# Tuning an antibody Fv against thioredoxin

The target was a thioredoxin from Chloroflexota, a member of a family of small proteins that reduce disulfide bonds. The binding site covered its Trp-Cys-Gly-Pro-Cys motif and the neighbouring loops and helices.

Target sequence: MDNHANLFHVSDKDFKTKVLDSAEPVIVDFWATWCGPCRAIAPVYEKLSDKFQGKMGFAKMDVDQNLRTPGDYGIQAIPTIIVFKDGKEVHRMVGPHPARLEAEIEKVLATA

Starting Fv: VH: QVQLVQSGAEVKKPGASVKVSCKGSGYTFTDYYMHWVRQAPGQRLEWIGEINPKNKLPKYNQKFKGRVTLTVDISASTAYMELSSLRSEDTAVYYCARLDRSDDYMYLDIWGQGTLVTVSS VL: DVVMTQSPLSLPVTPGEPASISCRSSQSFTEHTAKSLLNWYLQKPGQSPQLLIYGVSNRASGVPDRFSGSGSGTDFTLKISRVEAEDVGVYYCMQLLLFSSTFGQGTKVEIK

Predicted structure:
């Protein structure tokens, strides 16, 4: 997190301004510290945040610290990764395989 | 020895509220989430919600949202479940249960003895 | 909401014989989500529920090896290789989810 300028935390308080109001698409990783599959995605997610800097923001939301936003978007299993564009959910991945994440992001960006 | 000890049975009238306590002992209270589950007579177990005692943030089964409040008193190592606007259908045994983890698995390992709440006119 | 369906609901058994209990989930989980997976609980007559199996197939401390769990996707099974009189009670499967953790209907095991 500290070494990745395009990787940022979001909370219930700032989700609207940092994600929904963003001029660029924002991908959001809904995670928790106890989640093994979430930790497996983290290195790839961090690498991709660097690769797509200037094209897509990479946010993370801890579902144990933030209850409203995950509830509003019906998050039941983690990791769940959602792409937002123009204030709307446009893509959702529940438990994505780390190796497939880049391809899914490229698909979403290509349909703009 | 890890234990969850709940408050005693309650008899309530429709429209009232009930608050059940669950005291944990033999472990570090803030290290484990507390869950609440109920069982109406002859019925399945039904999940009510959970609370993280460190940040005091609850999550609720949507069926109970608006009527249930989960709280903790860390200094007393005690969790509370309050259910308001009681109806006869809320007659049940109410359990607290501790959430534990091992190797990315999660499960309710220790259960309280249960608290019977009877709602009758 | 996730629905857990158990079969059978009532299971009269002869001591020494095997027993098998099925649990089906309305939603499948992948290996890439958190393993807040299927657990099995036993509620003996007049007692609180107790953990029997966690993470599909792992026996809780003190649980005899005649109990075994298996399954994947949406279909899970609890087996008792040789039923003993102390095994009577109601068996529940359960999935832990963020906002909708759910128990099956229960399977009442009785000595016939």
């Amino acid at each position: 997190m500290d070494n990745h300028a395009n990787l940022f935390h979001v909370s219930d308080k700032d989700f609207k301004t940092k994600v929904l109001d963003s001029a660029e698409p924002v991908i959001v990783d809904f995670w928790a510290t106890w989640c093994g599959p979430c930790r497996a995605i983290a290195p790839v997610y961090e690498k991709l945040s660097d690769k797509f800097q200037g094209k897509m923001g990479f946010a993370k939301m801890d579902v144990d610290q933030n209850l409203r936003t995950p509830g509003d978007y019906g998050i039941q299993a983690i990791p769940t990764i959602i792409v937002f564009k123009d204030g709307k959910e446009v893509h959702r991945m529940v438990g994505p395989h780390p190796a497939r994440l880049e391809a899914e992001i490229e698909k979403v960006l290509a349909t703009a | 020895q890890v234990q969850l000890v709940q408050s005693g049975a309650e008899v309530k009238k429709p429209g009232a509220s009930v608050k059940v306590s669950c005291k944990g002992s033999g472990y570090t209270f803030t290290d484990y989430y507390m869950h609440w589950v109920r069982q109406a007579p002859g019925q399945r177990l039904e999940w009510i919600g959970e609370i993280n005692p460190k940040n005091k943030l609850p999550k609720y089964n949507q069926k109970f949202k608006g009527r249930v409040t989960l709280t903790v008193d860390i200094s007393a190592s005690t969790a509370y479940m309050e259910l308001s606007s009681l109806r006869s259908e809320d007659t049940a045994v109410y359990y607290c249960a501790r959430l534990d983890r091992s190797d990315d698995y999660m499960y309710l390992d220790i259960w309280g003895q249960g608290t019977l709440v009877t709602v009758s006119s | 909401d996730v629905v857990m369906t158990q079969s059978p609901l009532s299971l009269p058994v002869t001591p020494g014989e095997p027993a098998s209990i099925s649990c089906r989930s309305s939603q499948s989980f992948t290996e890439h989500t958190a393993k807040s997976l299927l657990n099995w609980y036993l509620q003996k007559p007049g007692q609180s529920p107790q953990l029997l199996i966690y993470g599909v197939s792992n026996r809780a401390s003190g649980v005899p090896d005649r109990f075994s769990g298996s399954g994947s996707g949406t279909d899970f099974t609890l087996k008792i290789s040789r039923v003993e009189a102390e095994d009577v009670g109601v068996y529940y499967c359960m999935q832990l989810l963020l906002f909708s953790s759910t128990f099956g209907q229960g399977t009442k095991v009785e000595i016939k």

All structures and binding effects described here were predicted by computation, not measured in a laboratory. Antibody residues are labelled heavy or light and numbered sequentially along each chain. Each trial modified the template, meaning the best design up to that point.

## Trial 1: heavy Arg101Gly and light Phe99Asp

Heavy Arg101 lay against target Trp34, and light Phe99 covered target Pro70 and Gly71. The variant ranked far lower and was dropped. Its binding geometry could not be modelled reliably, so the loss of two large packing side chains is only a plausible explanation.

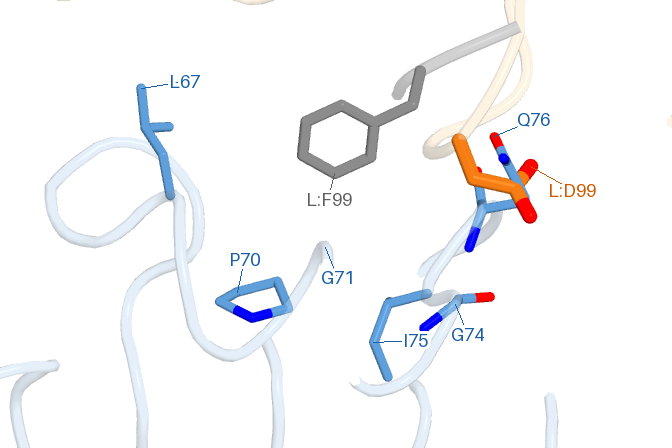
Light Phe99Asp overlaid on the template pose near target Pro70 and Gly71, with the old side chain gray, the new one orange and target residues blue. Only one of the repeated predictions is pictured each time, with dashes for its possible hydrogen bonds; a bond that most other predictions lack is treated as absent in the text.

## Trial 2: light Leu98Phe and light Ser100His

Light Leu98 nestled among target Val63, Ile75 and Gln76, and both light residues made backbone hydrogen bonds to that glutamine. Predicted affinity was far lower. No dependable pose emerged, though the larger rings may have crowded a closely fitted loop.

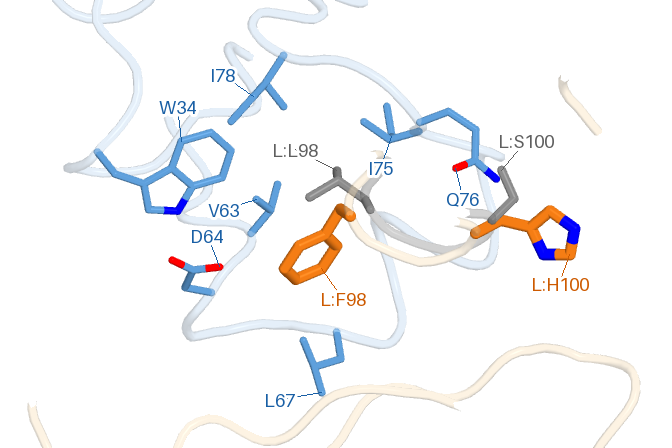
Light Leu98Phe and Ser100His overlaid on the template pose near target Val63, Ile75 and Gln76.

## Trial 3: light Leu97Arg and light Ser100Asp

Light Leu97 grazed target Gln76, to which light Ser100 made its backbone hydrogen bond. The modelled interaction got much weaker, and the pose was uncertain. Two new charges may have disturbed the loop, but their effects could not be separated.

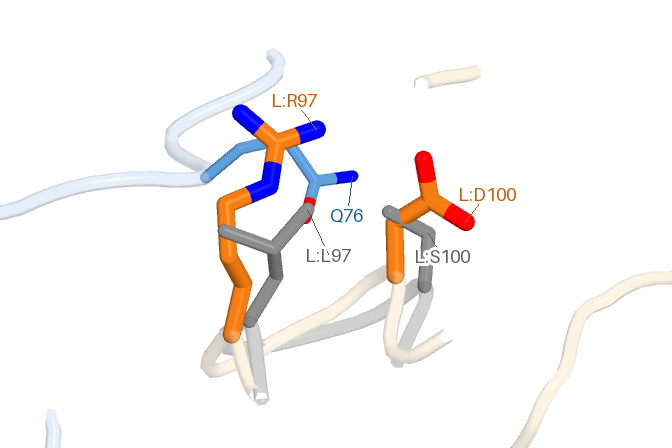
Light Leu97Arg and Ser100Asp overlaid on the template pose beside target Gln76.

## Trial 4: light Ala34Trp and light Leu97Gln

Light Ala34 shared a backbone hydrogen bond with target Ile78, while light Leu97 only brushed target Gln76. This pair ranked lower. The new contacts were unresolved, but tryptophan may have been too bulky so near the target backbone.

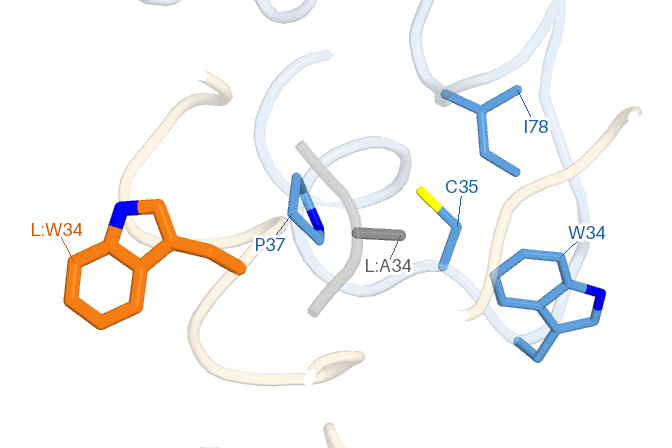
Light Ala34Trp overlaid on the template pose near target Trp34, Pro37 and Ile78.

## Trial 5: light Phe29Ile and light Glu31Arg

Light Phe29 rested on target Ala77, and light Glu31 just reached target Pro37. The variant was expected to be a much weaker binder. Without a trustworthy pose, either the lost ring or the reversed charge could have been responsible.

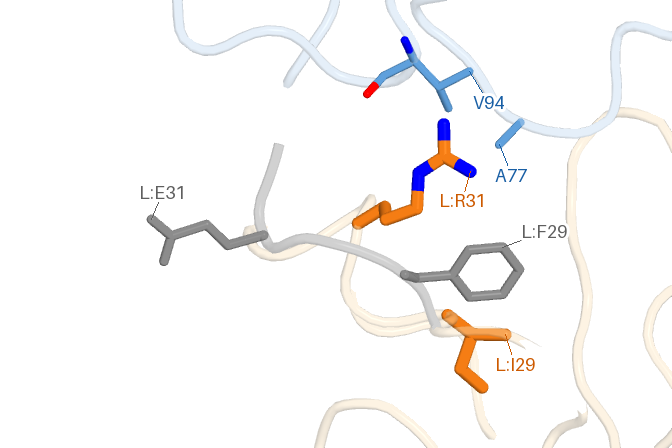
Light Phe29Ile and Glu31Arg overlaid on the template pose near target Ala77 and Val94.

## Trial 6: heavy Leu57Asp and heavy Arg101Val

Heavy Leu57 contacted target Gln65 and Leu67, and heavy Arg101 leaned on target Trp34. Together the substitutions were predicted to diminish binding sharply. The geometry was uncertain, but aspartate is a poor partner for leucine, and valine has little of arginine's reach.

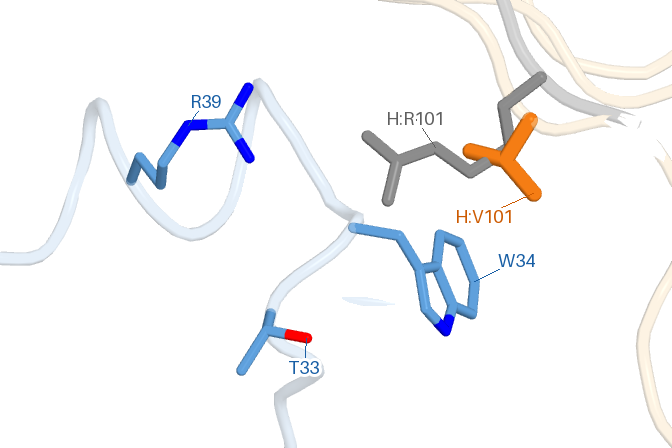
Heavy Arg101Val overlaid on the template pose near target Trp34 and Arg39.

## Trial 7: heavy Leu57Phe and light His32Leu

Heavy Leu57 sat against target Gln65 and Leu67, and light His32 against target Gly95 and His97. Predicted affinity was lower, so the starting Fv remained the template. A poorer shape match at either spot was possible, although no reliable model showed it.

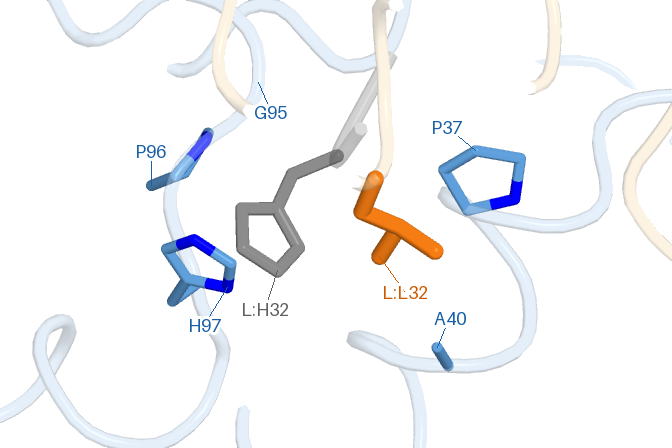
Light His32Leu near target Pro37, Gly95 and His97.

## Trial 8: heavy Asp104Tyr and light Thr33Ile

Heavy Asp104 formed a salt bridge with target Arg39, and light Thr33 touched target Ala77 and Val94. The modelled interaction got much stronger, and this variant became the template.

Heavy Tyr104 lay over target Gly36 and Pro37, while heavy Asp103 took over the salt bridge and made a backbone hydrogen bond with target Gly36. Light Ile33 met target Gly95. Light His32 gained a hydrogen bond to that glycine's backbone but left target His97, and light Ala34 lost its bond to target Ile78. The pair probably helped by covering more nonpolar surface while target Arg39 stayed paired.

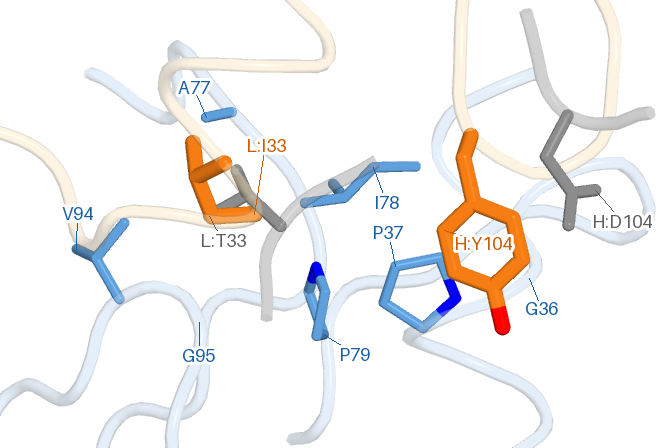
Heavy Asp104Tyr and light Thr33Ile with target Gly36, Pro37, Val94 and Gly95.

## Trial 9: heavy Pro58Ala and light Thr30Pro

Both original contacts were marginal: heavy Pro58 with target Leu67, and light Thr30 with target Val94 and Gly95. The variant ranked higher and was carried forward.

Heavy Ala58 stayed peripheral, whereas light Pro30 settled against target Val94. The salt bridge from heavy Lys59 to target Asp64 disappeared, as did hydrogen bonds from light Phe99 and Ser100 to target Gln76. The new proline's packing and rigidity may have outweighed those losses, though neither substitution was tested alone.

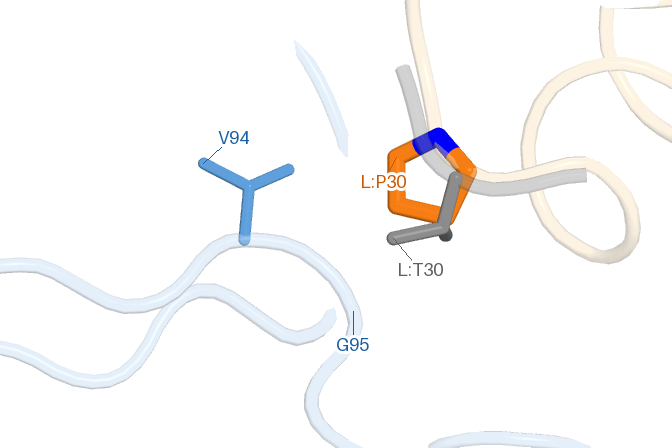
Light Thr30Pro beside target Val94 and Gly95.

## Trial 10: heavy Arg101Trp and light Leu37Tyr

In this template, heavy Arg101 both contacted target Trp34 and formed a salt bridge with target Asp64. Light Leu37 skimmed target Ala77. Predicted affinity was far lower, and the pair was discarded.

Heavy Trp101 still met target Trp34, and light Tyr37 reached target Ala77. However, target Asp64 lost its positive partner and lay near heavy Glu50, while heavy Asp103 lost its bridge to target Arg39. Unfavourable electrostatics probably cost more than the added packing supplied.

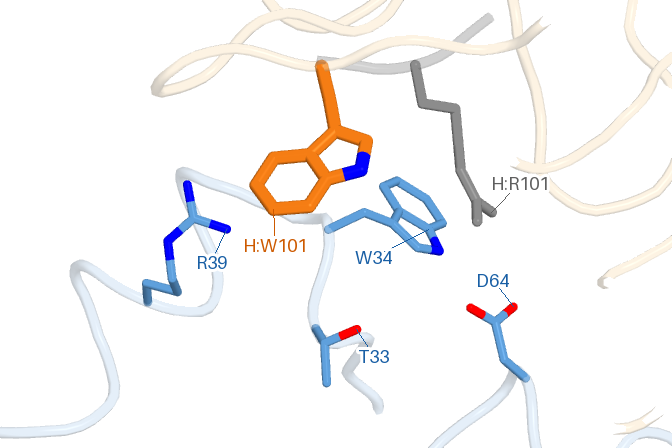
Heavy Arg101Trp with target Trp34, Arg39 and Asp64.

## Trial 11: heavy Arg101Val and heavy Tyr104Asp

Heavy Arg101 engaged target Trp34 and Asp64, and heavy Tyr104 covered target Gly36 and Pro37. The variant was expected to be a weaker binder and was set aside.

Heavy Val101 hardly reached target Trp34. Heavy Asp104 and Lys59 regained salt bridges to target Arg39 and Asp64 respectively, but heavy Asp103 lost its bridge and backbone hydrogen bond. Replacement charge pairs apparently could not make up for thinner coverage of target Trp34 and Pro37.

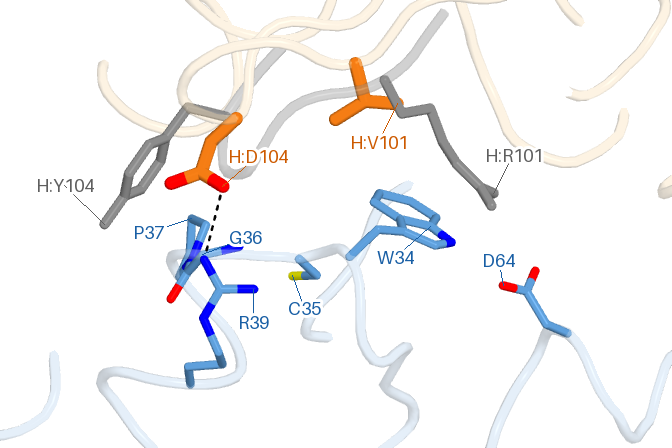
Heavy Arg101Val and Tyr104Asp with target Trp34, Pro37, Arg39 and Asp64.

## Trial 12: heavy Tyr33Thr and heavy Asp100Val

Heavy Tyr33 hydrogen-bonded to target Asp64, whereas heavy Asp100 had no persistent target contact. The substitutions were predicted to boost binding, and both entered the template. Neither new residue touched the target consistently, so the contacts did not explain the gain.

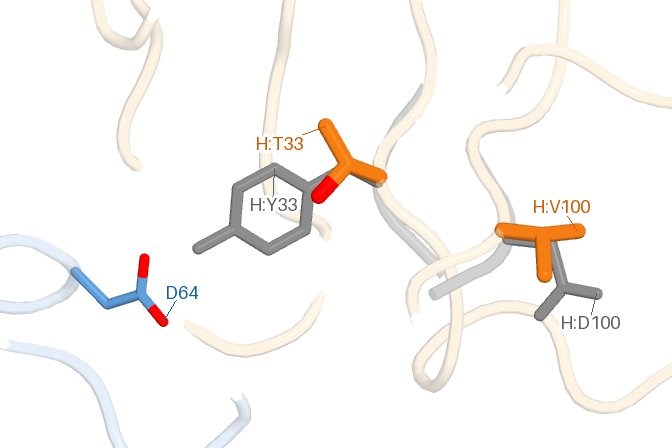
Heavy Tyr33Thr and Asp100Val with target Asp64.

## Trial 13: heavy Met106Ser and light Ala34Val

Heavy Met106 rested against target Trp34, and light Ala34 by now made no lasting contact. Predicted affinity was essentially unchanged, so the template was kept.

Heavy Ser106 only grazed the tryptophan, light Val34 stayed out of steady contact, and heavy Arg101 lost its bridge to target Asp64. This suggested that neither the methionine's packing nor that bridge was indispensable here.

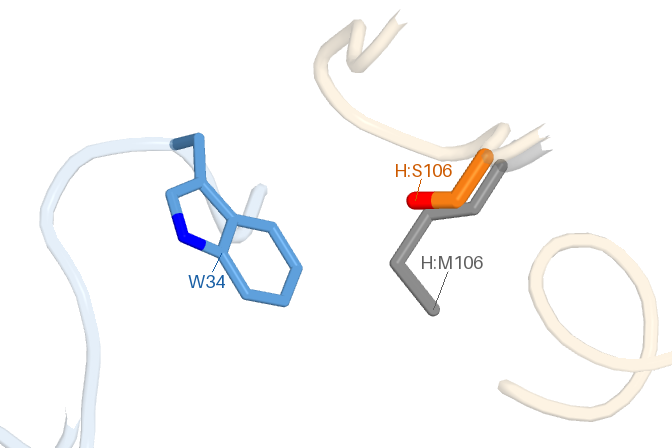
Heavy Met106Ser beside target Trp34.

## Trial 14: heavy Asn55Arg and light Phe99Asn

Heavy Asn55 hydrogen-bonded to the backbone of target Asp64, and light Phe99 spanned target Leu67, Pro70 and Gly71. This variant ranked far lower and was not retained.

Heavy Arg55 instead lay against target Gln65, and light Asn99 hydrogen-bonded to the backbone of target Ile75. As in trial 1, a small polar residue probably could not replace the ring, although losing heavy Asn55 may also have mattered.

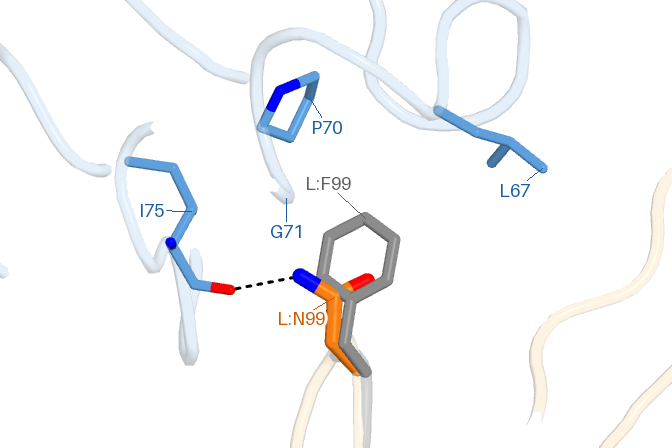
Light Phe99Asn with target Leu67, Pro70, Gly71 and Ile75.

## What this thioredoxin wants from a binder

The best design came from trial 12 and ranked far higher than the start, with a confidently modelled interface. It carried heavy Tyr33Thr, Pro58Ala, Asp100Val and Asp104Tyr, plus light Thr30Pro and Thr33Ile.

Final Fv: VH: QVQLVQSGAEVKKPGASVKVSCKGSGYTFTDYTMHWVRQAPGQRLEWIGEINPKNKLAKYNQKFKGRVTLTVDISASTAYMELSSLRSEDTAVYYCARLVRSDYYMYLDIWGQGTLVTVSS VL: DVVMTQSPLSLPVTPGEPASISCRSSQSFPEHIAKSLLNWYLQKPGQSPQLLIYGVSNRASGVPDRFSGSGSGTDFTLKISRVEAEDVGVYYCMQLLLFSSTFGQGTKVEIK

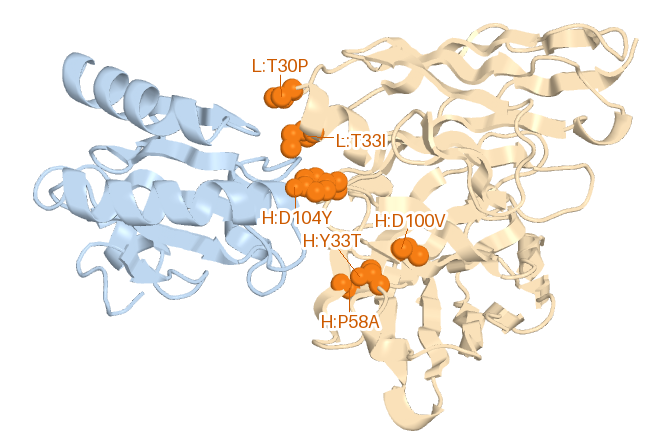
The final complex, with the target pale blue, the Fv pale orange and side chains that differ from the start as orange spheres.

Substitutions came in pairs, so preferences at single positions are inferences. On the heavy chain, the predictions favoured an aromatic ring at 104 over target Gly36 and Pro37, an acid at 103 facing target Arg39, and arginine at 101 along target Trp34. Heavy Asn55 supplied a hydrogen bond to the target backbone, and heavy Leu57 gave nonpolar contact with target Leu67.

On the light chain, they favoured mostly hydrophobic coverage: Leu98 against target Val63 and Ile75, Phe99 over target Leu67 and Pro70, and Phe29 on target Ala77. Light Pro30, His32 and Ile33 lined target Val94 and Gly95.

They disfavoured variants that replaced heavy Arg101, put charged or small polar residues at heavy 57 or light 99, or added bulky rings at light 34 or 98.